The target is an Actinomycetes protein of the antibiotic biosynthesis monooxygenase subfamily.

Target sequence: MAVWEIVRITVPEGEQEDFETVVRRYLPALQEEKGCLDLKLLRATDAEGALLLCVAWESKEYHTEVFTKTETFAEFAGVMAPYFVSPPEAFHAEVVINGLDSTR

Starting nanobody, numbered sequentially along the chain: EVQLVESGGGLVQPGGSLTLSCAASGFTFNDYYMAWYRQAPGKKRELVAYIFDEVSINYMKSVKGRFTISRDNAKNSVYLQMNSLRAEDTAVYYCAAIRRYSLIVYWGQGTLVTVSS

The predicted pose of the binder on its target:
Amino acid sequence: MAVWEIVRITVPEGEQEDFETVVRRYLPALQEEKGCLDLKLLRATDAEGALLLCVAWESKEYHTEVFTKTETFAEFAGVMAPYFVSPPEAFHAEVVINGLDSTR
Amino acid sequence: EVQLVESGGGLVQPGGSLTLSCAASGFTFNDYYMAWYRQAPGKKRELVAYIFDEVSINYMKSVKGRFTISRDNAKNSVYLQMNSLRAEDTAVYYCAAIRRYSLIVYWGQGTLVTVSS
């Protein structure tokens, strides 16, 4: 089953669009990752400067043992790092309720 | 306490060379990507080079062939050899440690490199 990586990232005031542009630039490289199933970047609407980077992996091990050893990870992490106001908070989660039909 | 201490910056003429050093402490050095960033006046801090091991090394395009990153895990140190320096390389250079599994990043205080005739 897919495992979601959830990363809460806080960026400096006025730099959210620049950060979003950085993430968008790396989407083609992430699409080449066989075990990367989806990516969503969510902007918090009621918490200043907060974004959620949500990545669906085919397994937790693909993320932690395969992806983090790739050039794509090193470059993506490297270009994001200057934007972090504080250390990102991250964890893995699985979907336990998928309650609404996506065809609605 | 995590510390990253850069040294080796200074004033150098175009075409010259410098070696930057970064001594690390307070974390398991081998578990981290080590990187050099630079920030020129009025510009954003940008990645220059990174290293994890002998096969996980890369450089920004404008420095490839002129700069060499290396690390010594026994001394908890990372180095940047800068050759054929140009005025455009003038910047404050920062050592960084990026934890592979959690995106935790530690920064040094920076060392100034000025390339001027």

All structures and binding changes described here are computational predictions, not experimental observations.

What does p.Ile98Trp/p.Val105Gln do in the binder's CDR3 loop?

The candidate ranks far lower than the starting design, which remains the baseline. Originally, binder Ile98 grazes target Ala77 and Gly78, while Val105 rests against target Ala81 and Phe84. The candidate has no reliable pose, but a bulky ring could crowd the target helix, and polar glutamine may suit the nonpolar patch poorly.

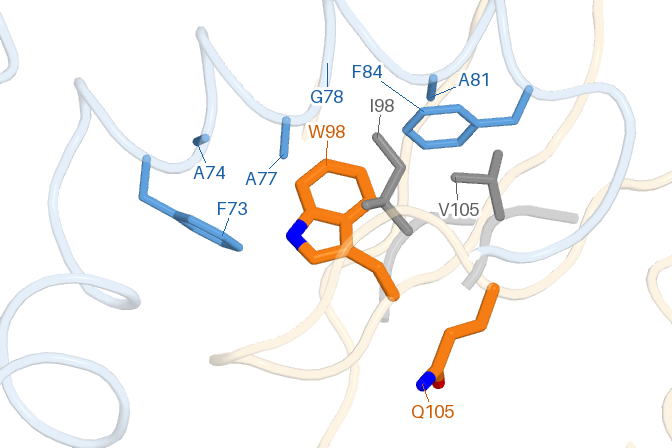
The p.Ile98Trp/p.Val105Gln sites, with old side chains gray, new ones orange, and target residues, including Ala77, Ala81 and Phe84, blue. Throughout, dashed lines are the polar contacts of just the one model drawn; the text goes by what most predictions agree on, which may be fewer bonds.

How does p.Arg100Gly/p.Ile104Leu/p.Val105Pro fare in the same loop?

It is predicted to impair binding greatly. In the baseline, binder Arg100 lies against target Thr68 and Lys69, whereas binder Ile104 has no consistent partner. The new contacts are uncertain. Glycine removes a side chain and proline restricts the backbone, so either could unsettle CDR3.

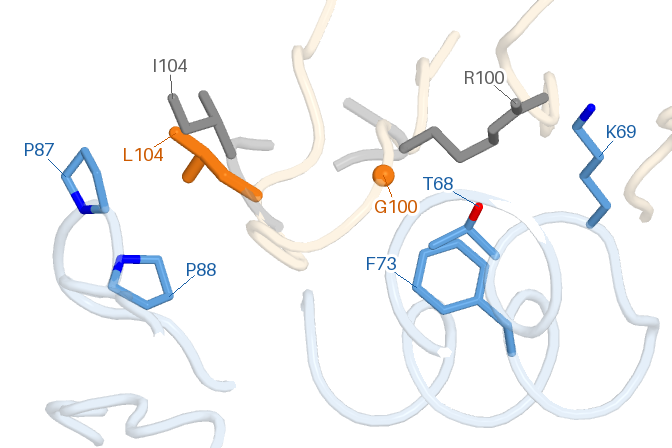
Mutations p.Arg100Gly/p.Ile104Leu with target Thr68, Lys69 and Pro88.

What about p.Tyr33Phe/p.Arg100Leu/p.Val105Ser?

This is a much poorer predicted binder, with no dependable placement on the target. Binder Tyr33, in CDR1, hydrogen-bonds to the backbone of target Thr68 and touches Phe73 and Ala74. Phenylalanine cannot make that bond, and serine offers target Ala81 and Phe84 less nonpolar surface, though neither effect is isolated.

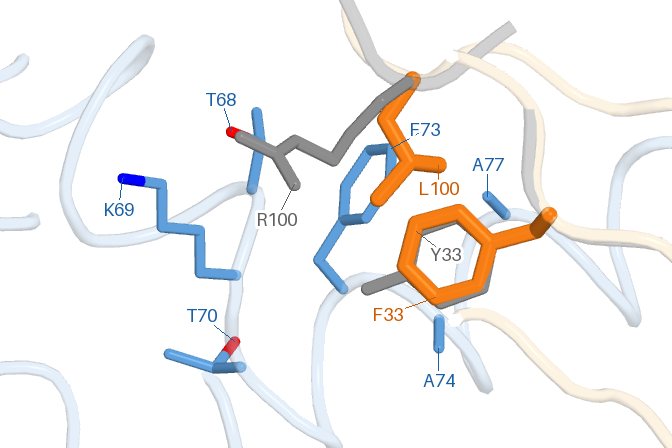
Mutations p.Tyr33Phe/p.Arg100Leu laid onto the baseline pose, beside target Thr68, Lys69 and Phe73.

Where does p.Tyr33Leu/p.Arg100Lys/p.Ile104Pro rank?

It ranks far below the baseline. Leucine gives up the hydrogen bond of binder Tyr33, lysine keeps a positive charge where arginine sits near target Lys69, and proline may reshape CDR3. Without a trustworthy pose, the contacts cannot say which matters.

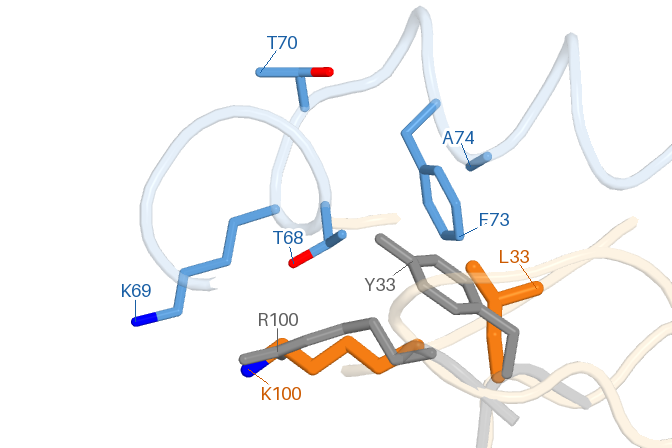
Mutations p.Tyr33Leu/p.Arg100Lys overlaid on the baseline pose, with target Thr68, Lys69 and Ala74.

What happens with p.Tyr50Lys, in CDR2?

This single mutation is predicted to impair binding severely. Binder Tyr50 covers Ala74 and Glu75 on a target helix. Lysine could in principle pair with the glutamate, yet no convincing pose emerges, suggesting that the ring's broad surface matters more than an opposite charge.

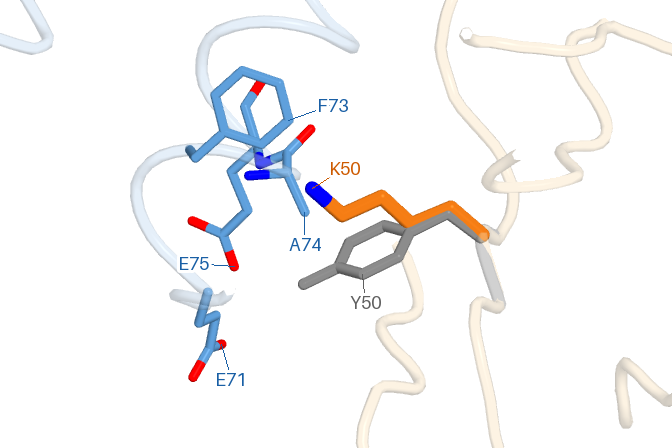
Mutation p.Tyr50Lys placed on the baseline pose, near target Glu71, Ala74 and Glu75.

And p.Arg100Tyr on its own?

The candidate ranks much lower. It removes the like-charge pairing between binder Arg100 and target Lys69, but cannot be placed with confidence. A rigid ring may fit beside target Thr68 and Lys69 less easily than a flexible chain.

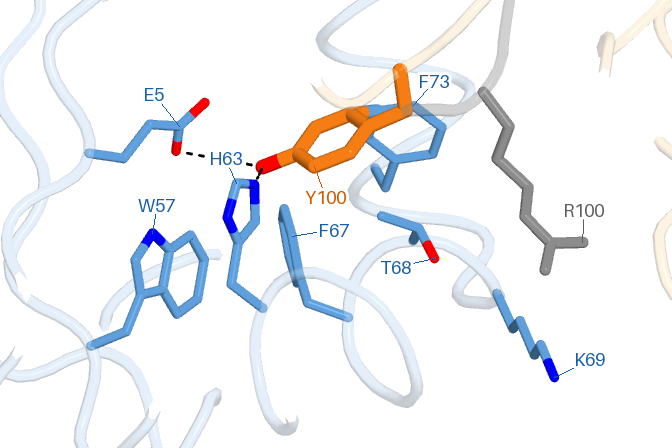
Mutation p.Arg100Tyr among target His63, Thr68, Lys69 and Phe73.

How does p.Arg100Leu/p.Ile104Gly compare?

It ranks about level, and the starting design stays the baseline. Binder Leu100 keeps the contact with target Thr68 and exchanges Lys69 for Phe73, while binder Gly104 just brushes target Pro88. A positive charge at position 100 thus seems dispensable, at least alongside this glycine.

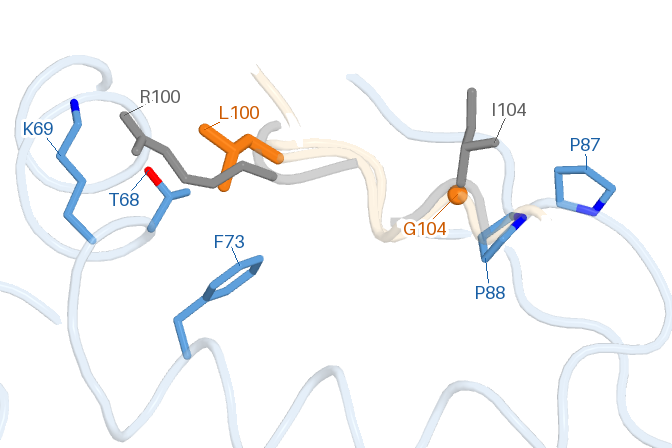
Mutations p.Arg100Leu/p.Ile104Gly with target Thr68, Phe73 and Pro88.

What follows from p.Tyr33Leu/p.Phe52Leu, spanning CDR1 and CDR2?

The pair is predicted to improve binding greatly and becomes the baseline. Binder Leu33 keeps target Ala74 but gives up the hydrogen bond to Thr68. Binder Leu52 reaches target Lys69, whereas phenylalanine had no stable partner.

In the binder's CDR3, Ile98 gains target Ala81 and Arg100 gains target Phe73, while Leu103 loses target Ala77. The smaller side chains may let the loops settle more snugly around the helix, although the credit belongs to the pair.

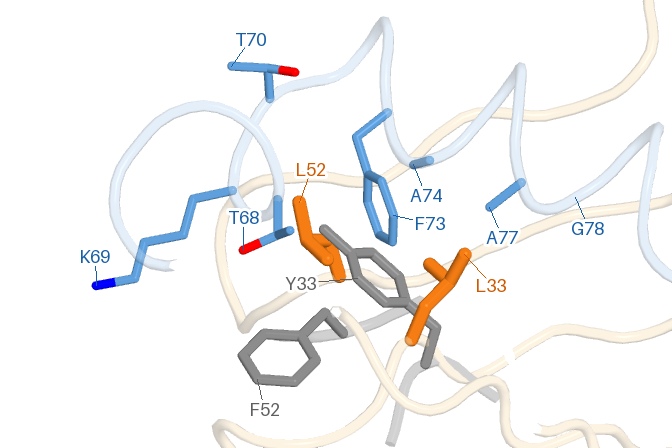
Mutations p.Tyr33Leu/p.Phe52Leu beside target Thr68, Lys69, Phe73 and Ala74.

What does p.Leu33Pro do to this baseline?

It makes a far poorer predicted binder, and its pose is unresolved. Binder Leu33 sits against target Ala74. Proline is also nonpolar, but its shorter reach and constrained backbone may disturb that contact or the shape of CDR1.

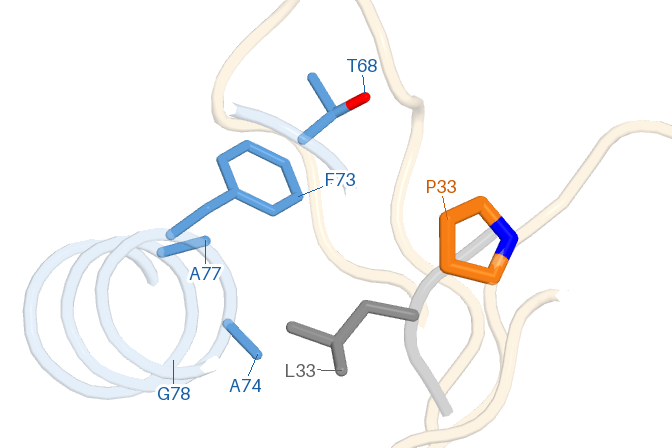
Mutation p.Leu33Pro near target Phe73, Ala74 and Ala77.

How does the design respond to p.Tyr50Val/p.Ile98Thr?

It ranks far lower, with no reliable pose. In the baseline, binder Tyr50 meets target Ala74 and Glu75, and binder Ile98 meets target Ala77 and Ala81. Both replacements are smaller, and threonine adds polarity, so together they plausibly leave this helix face poorly covered.

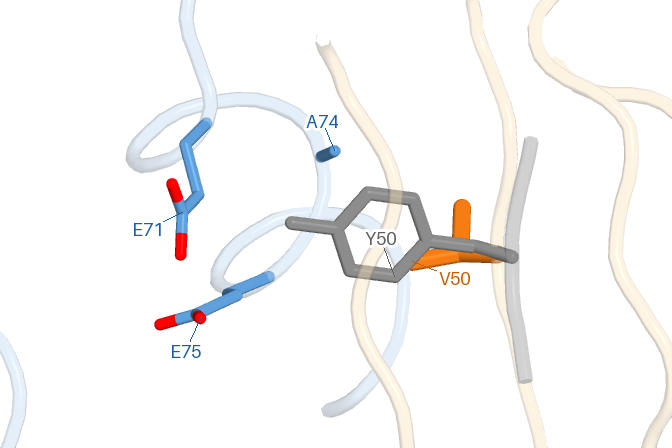
Mutation p.Tyr50Val with target Glu71, Ala74 and Glu75.

What is the effect of p.Tyr50His/p.Asn58Thr/p.Arg100His?

These mutations are predicted to impair binding sharply. Besides shrinking the ring at binder position 50, they replace Asn58, which hydrogen-bonds to target Glu71 and Glu75, and Arg100, which leans on target Thr68 and Phe73. The new arrangement is too uncertain to divide the blame.

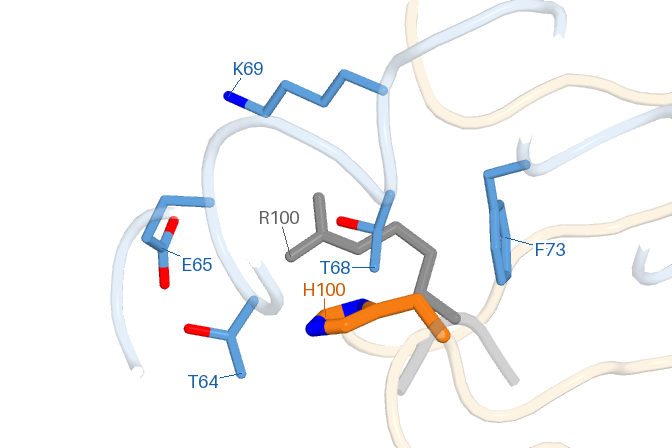
Mutation p.Arg100His beside target Thr68, Lys69 and Phe73.

What comes of p.Glu54Ser/p.Val55Gly/p.Ser56Leu in CDR2?

The candidate ranks higher and is carried forward as the baseline. None of the three original residues holds a lasting contact, but binder Leu56 now lies against target Thr70 and Glu71, while binder Asn58 loses its hydrogen bond to target Glu75. The added packing may explain the gain, though removing a negative charge or loosening the turn with glycine could contribute.

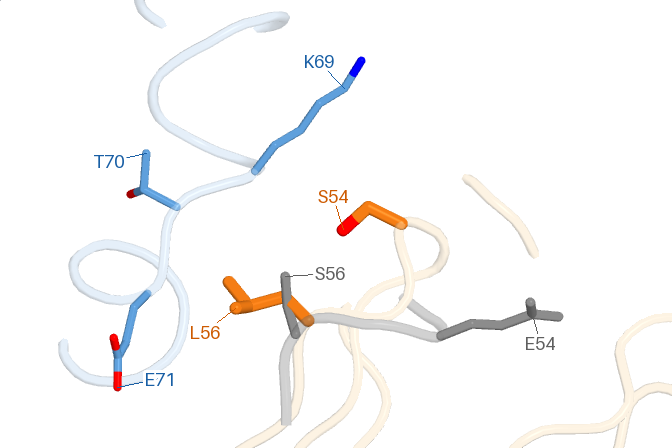
Mutations p.Glu54Ser/p.Ser56Leu with target Lys69, Thr70 and Glu71.

How does p.Arg100Lys/p.Ile104Pro fare in this setting?

It is a much poorer predicted binder. Binder Lys100 still touches target Thr68 and Phe73 but lacks the hydrogen bond that arginine now makes to Thr68. Binder Pro104, like isoleucine, only skims target Pro87 and Pro88, and binder Asn58 regains its bond to target Glu75. These modest shifts hardly explain so large a drop; backbone strain from proline is one possibility.

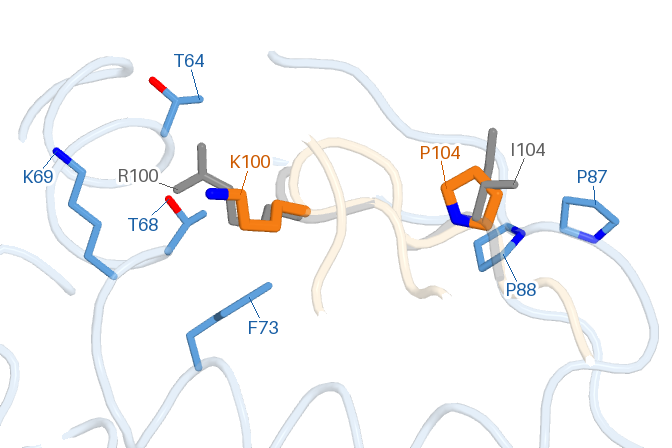
Mutations p.Arg100Lys/p.Ile104Pro near target Thr68, Phe73, Pro87 and Pro88.

What about p.Arg100Glu/p.Leu103Asn?

This candidate ranks far lower and has no well-defined pose. Binder Leu103 normally nestles against target Phe73 and Phe84, an oily setting that probably suits asparagine badly. Glutamate also reverses the charge at binder position 100 and cannot donate a hydrogen bond to target Thr68.

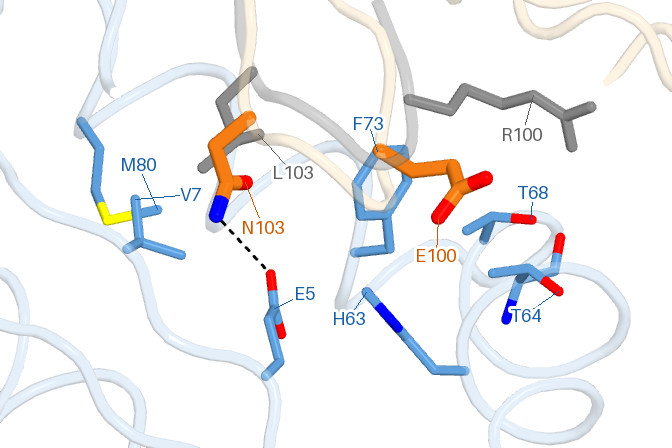
Mutations p.Arg100Glu/p.Leu103Asn among target Thr68, Phe73 and Met80.

What changes with p.Leu52Val?

It is predicted to impair binding. Binder Leu52 reaches target Lys69, whereas valine makes only glancing contact with target Ala74, and binder Leu33 loses a contact with target Phe73. Since phenylalanine also lacked a steady contact here, leucine's particular length and shape seem to count for more than nonpolar character alone.

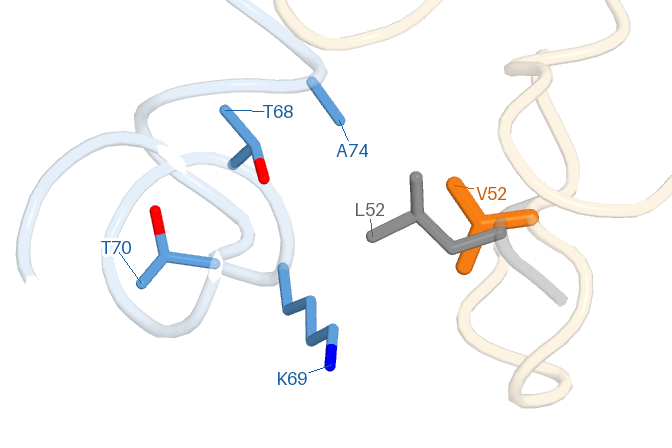
Mutation p.Leu52Val with target Lys69 and Ala74.

Where does p.Tyr50Gly/p.Ser102Phe/p.Val105Met land?

It ranks far below the baseline. Binder Phe102 spreads over target Ala90, Phe91 and His92, where serine only brushed Pro88 and Ala90. However, binder Gly50 abandons target Ala74 and Glu75, and binder Met105 keeps target Ala81 but loses Phe84. Binder Asn58 and Trp107 also let go of target Glu71 and Ala81, respectively. New packing at the edge apparently cannot repay these central losses.

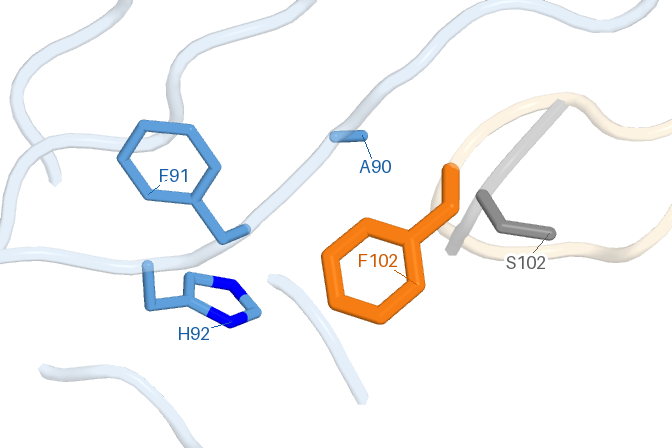
Mutation p.Ser102Phe beside target Ala90, Phe91 and His92.

What does p.Asn58Tyr/p.Arg100Tyr bring?

The result is a far poorer predicted binder. Binder Tyr58 trades a hydrogen bond to target Glu71 for contact with Glu75, and binder Tyr100 stays against target Thr68 and Phe73 without arginine's hydrogen bond. Binder Tyr50 gains a bond to the backbone of target Glu71, while binder Leu33 loses target Phe73. The earlier result for p.Arg100Tyr alone makes it a likely contributor.

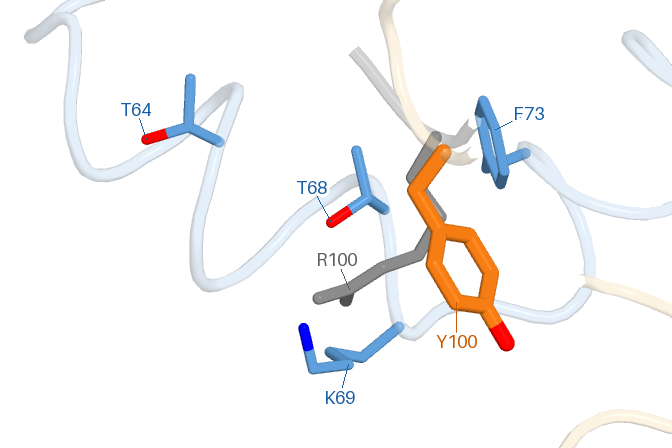
Mutation p.Arg100Tyr with target Thr64, Thr68, Lys69 and Phe73.

How does p.Ile57Lys, in CDR2, compare?

It is predicted to improve binding and becomes the baseline. Binder Ile57 has no persistent contact, and lysine only just reaches target Glu71, so direct contacts explain little. Longer-range attraction to the acidic target residues Glu71 and Glu75 is a plausible reason.

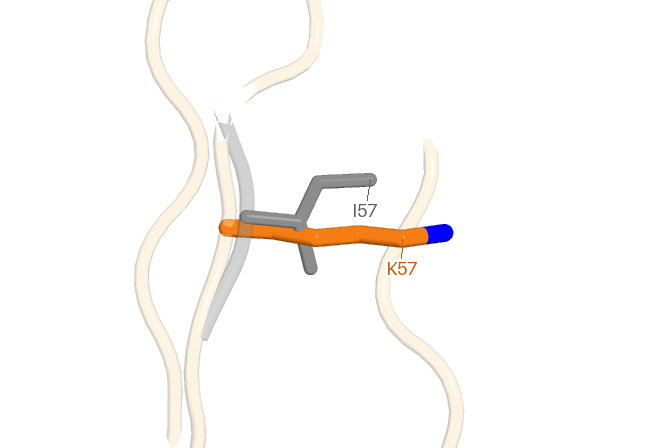
Mutation p.Ile57Lys, with no target residue near enough to be drawn.

Which design ranks highest overall?

It carries p.Tyr33Leu/p.Phe52Leu/p.Glu54Ser/p.Val55Gly/p.Ser56Leu/p.Ile57Lys, ranks far higher than the start, and has a confidently predicted interface.

Its sequence: EVQLVESGGGLVQPGGSLTLSCAASGFTFNDYLMAWYRQAPGKKRELVAYILDSGLKNYMKSVKGRFTISRDNAKNSVYLQMNSLRAEDTAVYYCAAIRRYSLIVYWGQGTLVTVSS

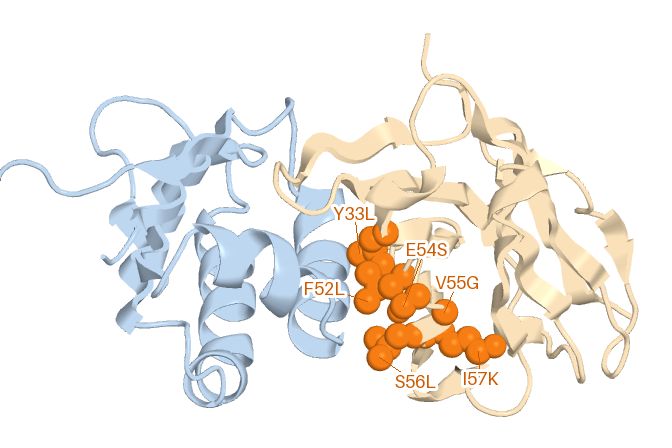
The whole final complex, with the target pale blue, the binder pale orange, and side chains that differ from the start as orange spheres.

What does this target want from a binder?

The predictions favor close, largely nonpolar coverage of the target from Phe73 to Phe84. Medium-sized aliphatic binder residues supply much of it: Leu33 on target Ala74, Ile98 on target Ala77 and Ala81, Leu103 on target Phe73 and Phe84, and Val105 on target Ala81 and Phe84. In binder CDR2, they favor tyrosine at 50, leucine at 52 and lysine at 57, along with Ser54, Gly55 and Leu56 as a group. Binder Arg100 supplies packing and a hydrogen bond at target Thr68, though leucine is tolerated there in one combination.

Other binder contacts are never varied. Framework Tyr37, Leu47 and Trp107 together cover target Gly78, Ala81 and Pro82, binder Lys44 forms salt bridges with target Glu15 and Asp18, and binder Tyr101 rests on target Thr64.

The predictions disfavor proline at binder position 33, lysine at 50, valine at 52 and tyrosine at 100, each tested alone. Combined mutations also caution against other replacements of Tyr50, prolines at 104 or 105, and polar residues at 98, 103 or 105.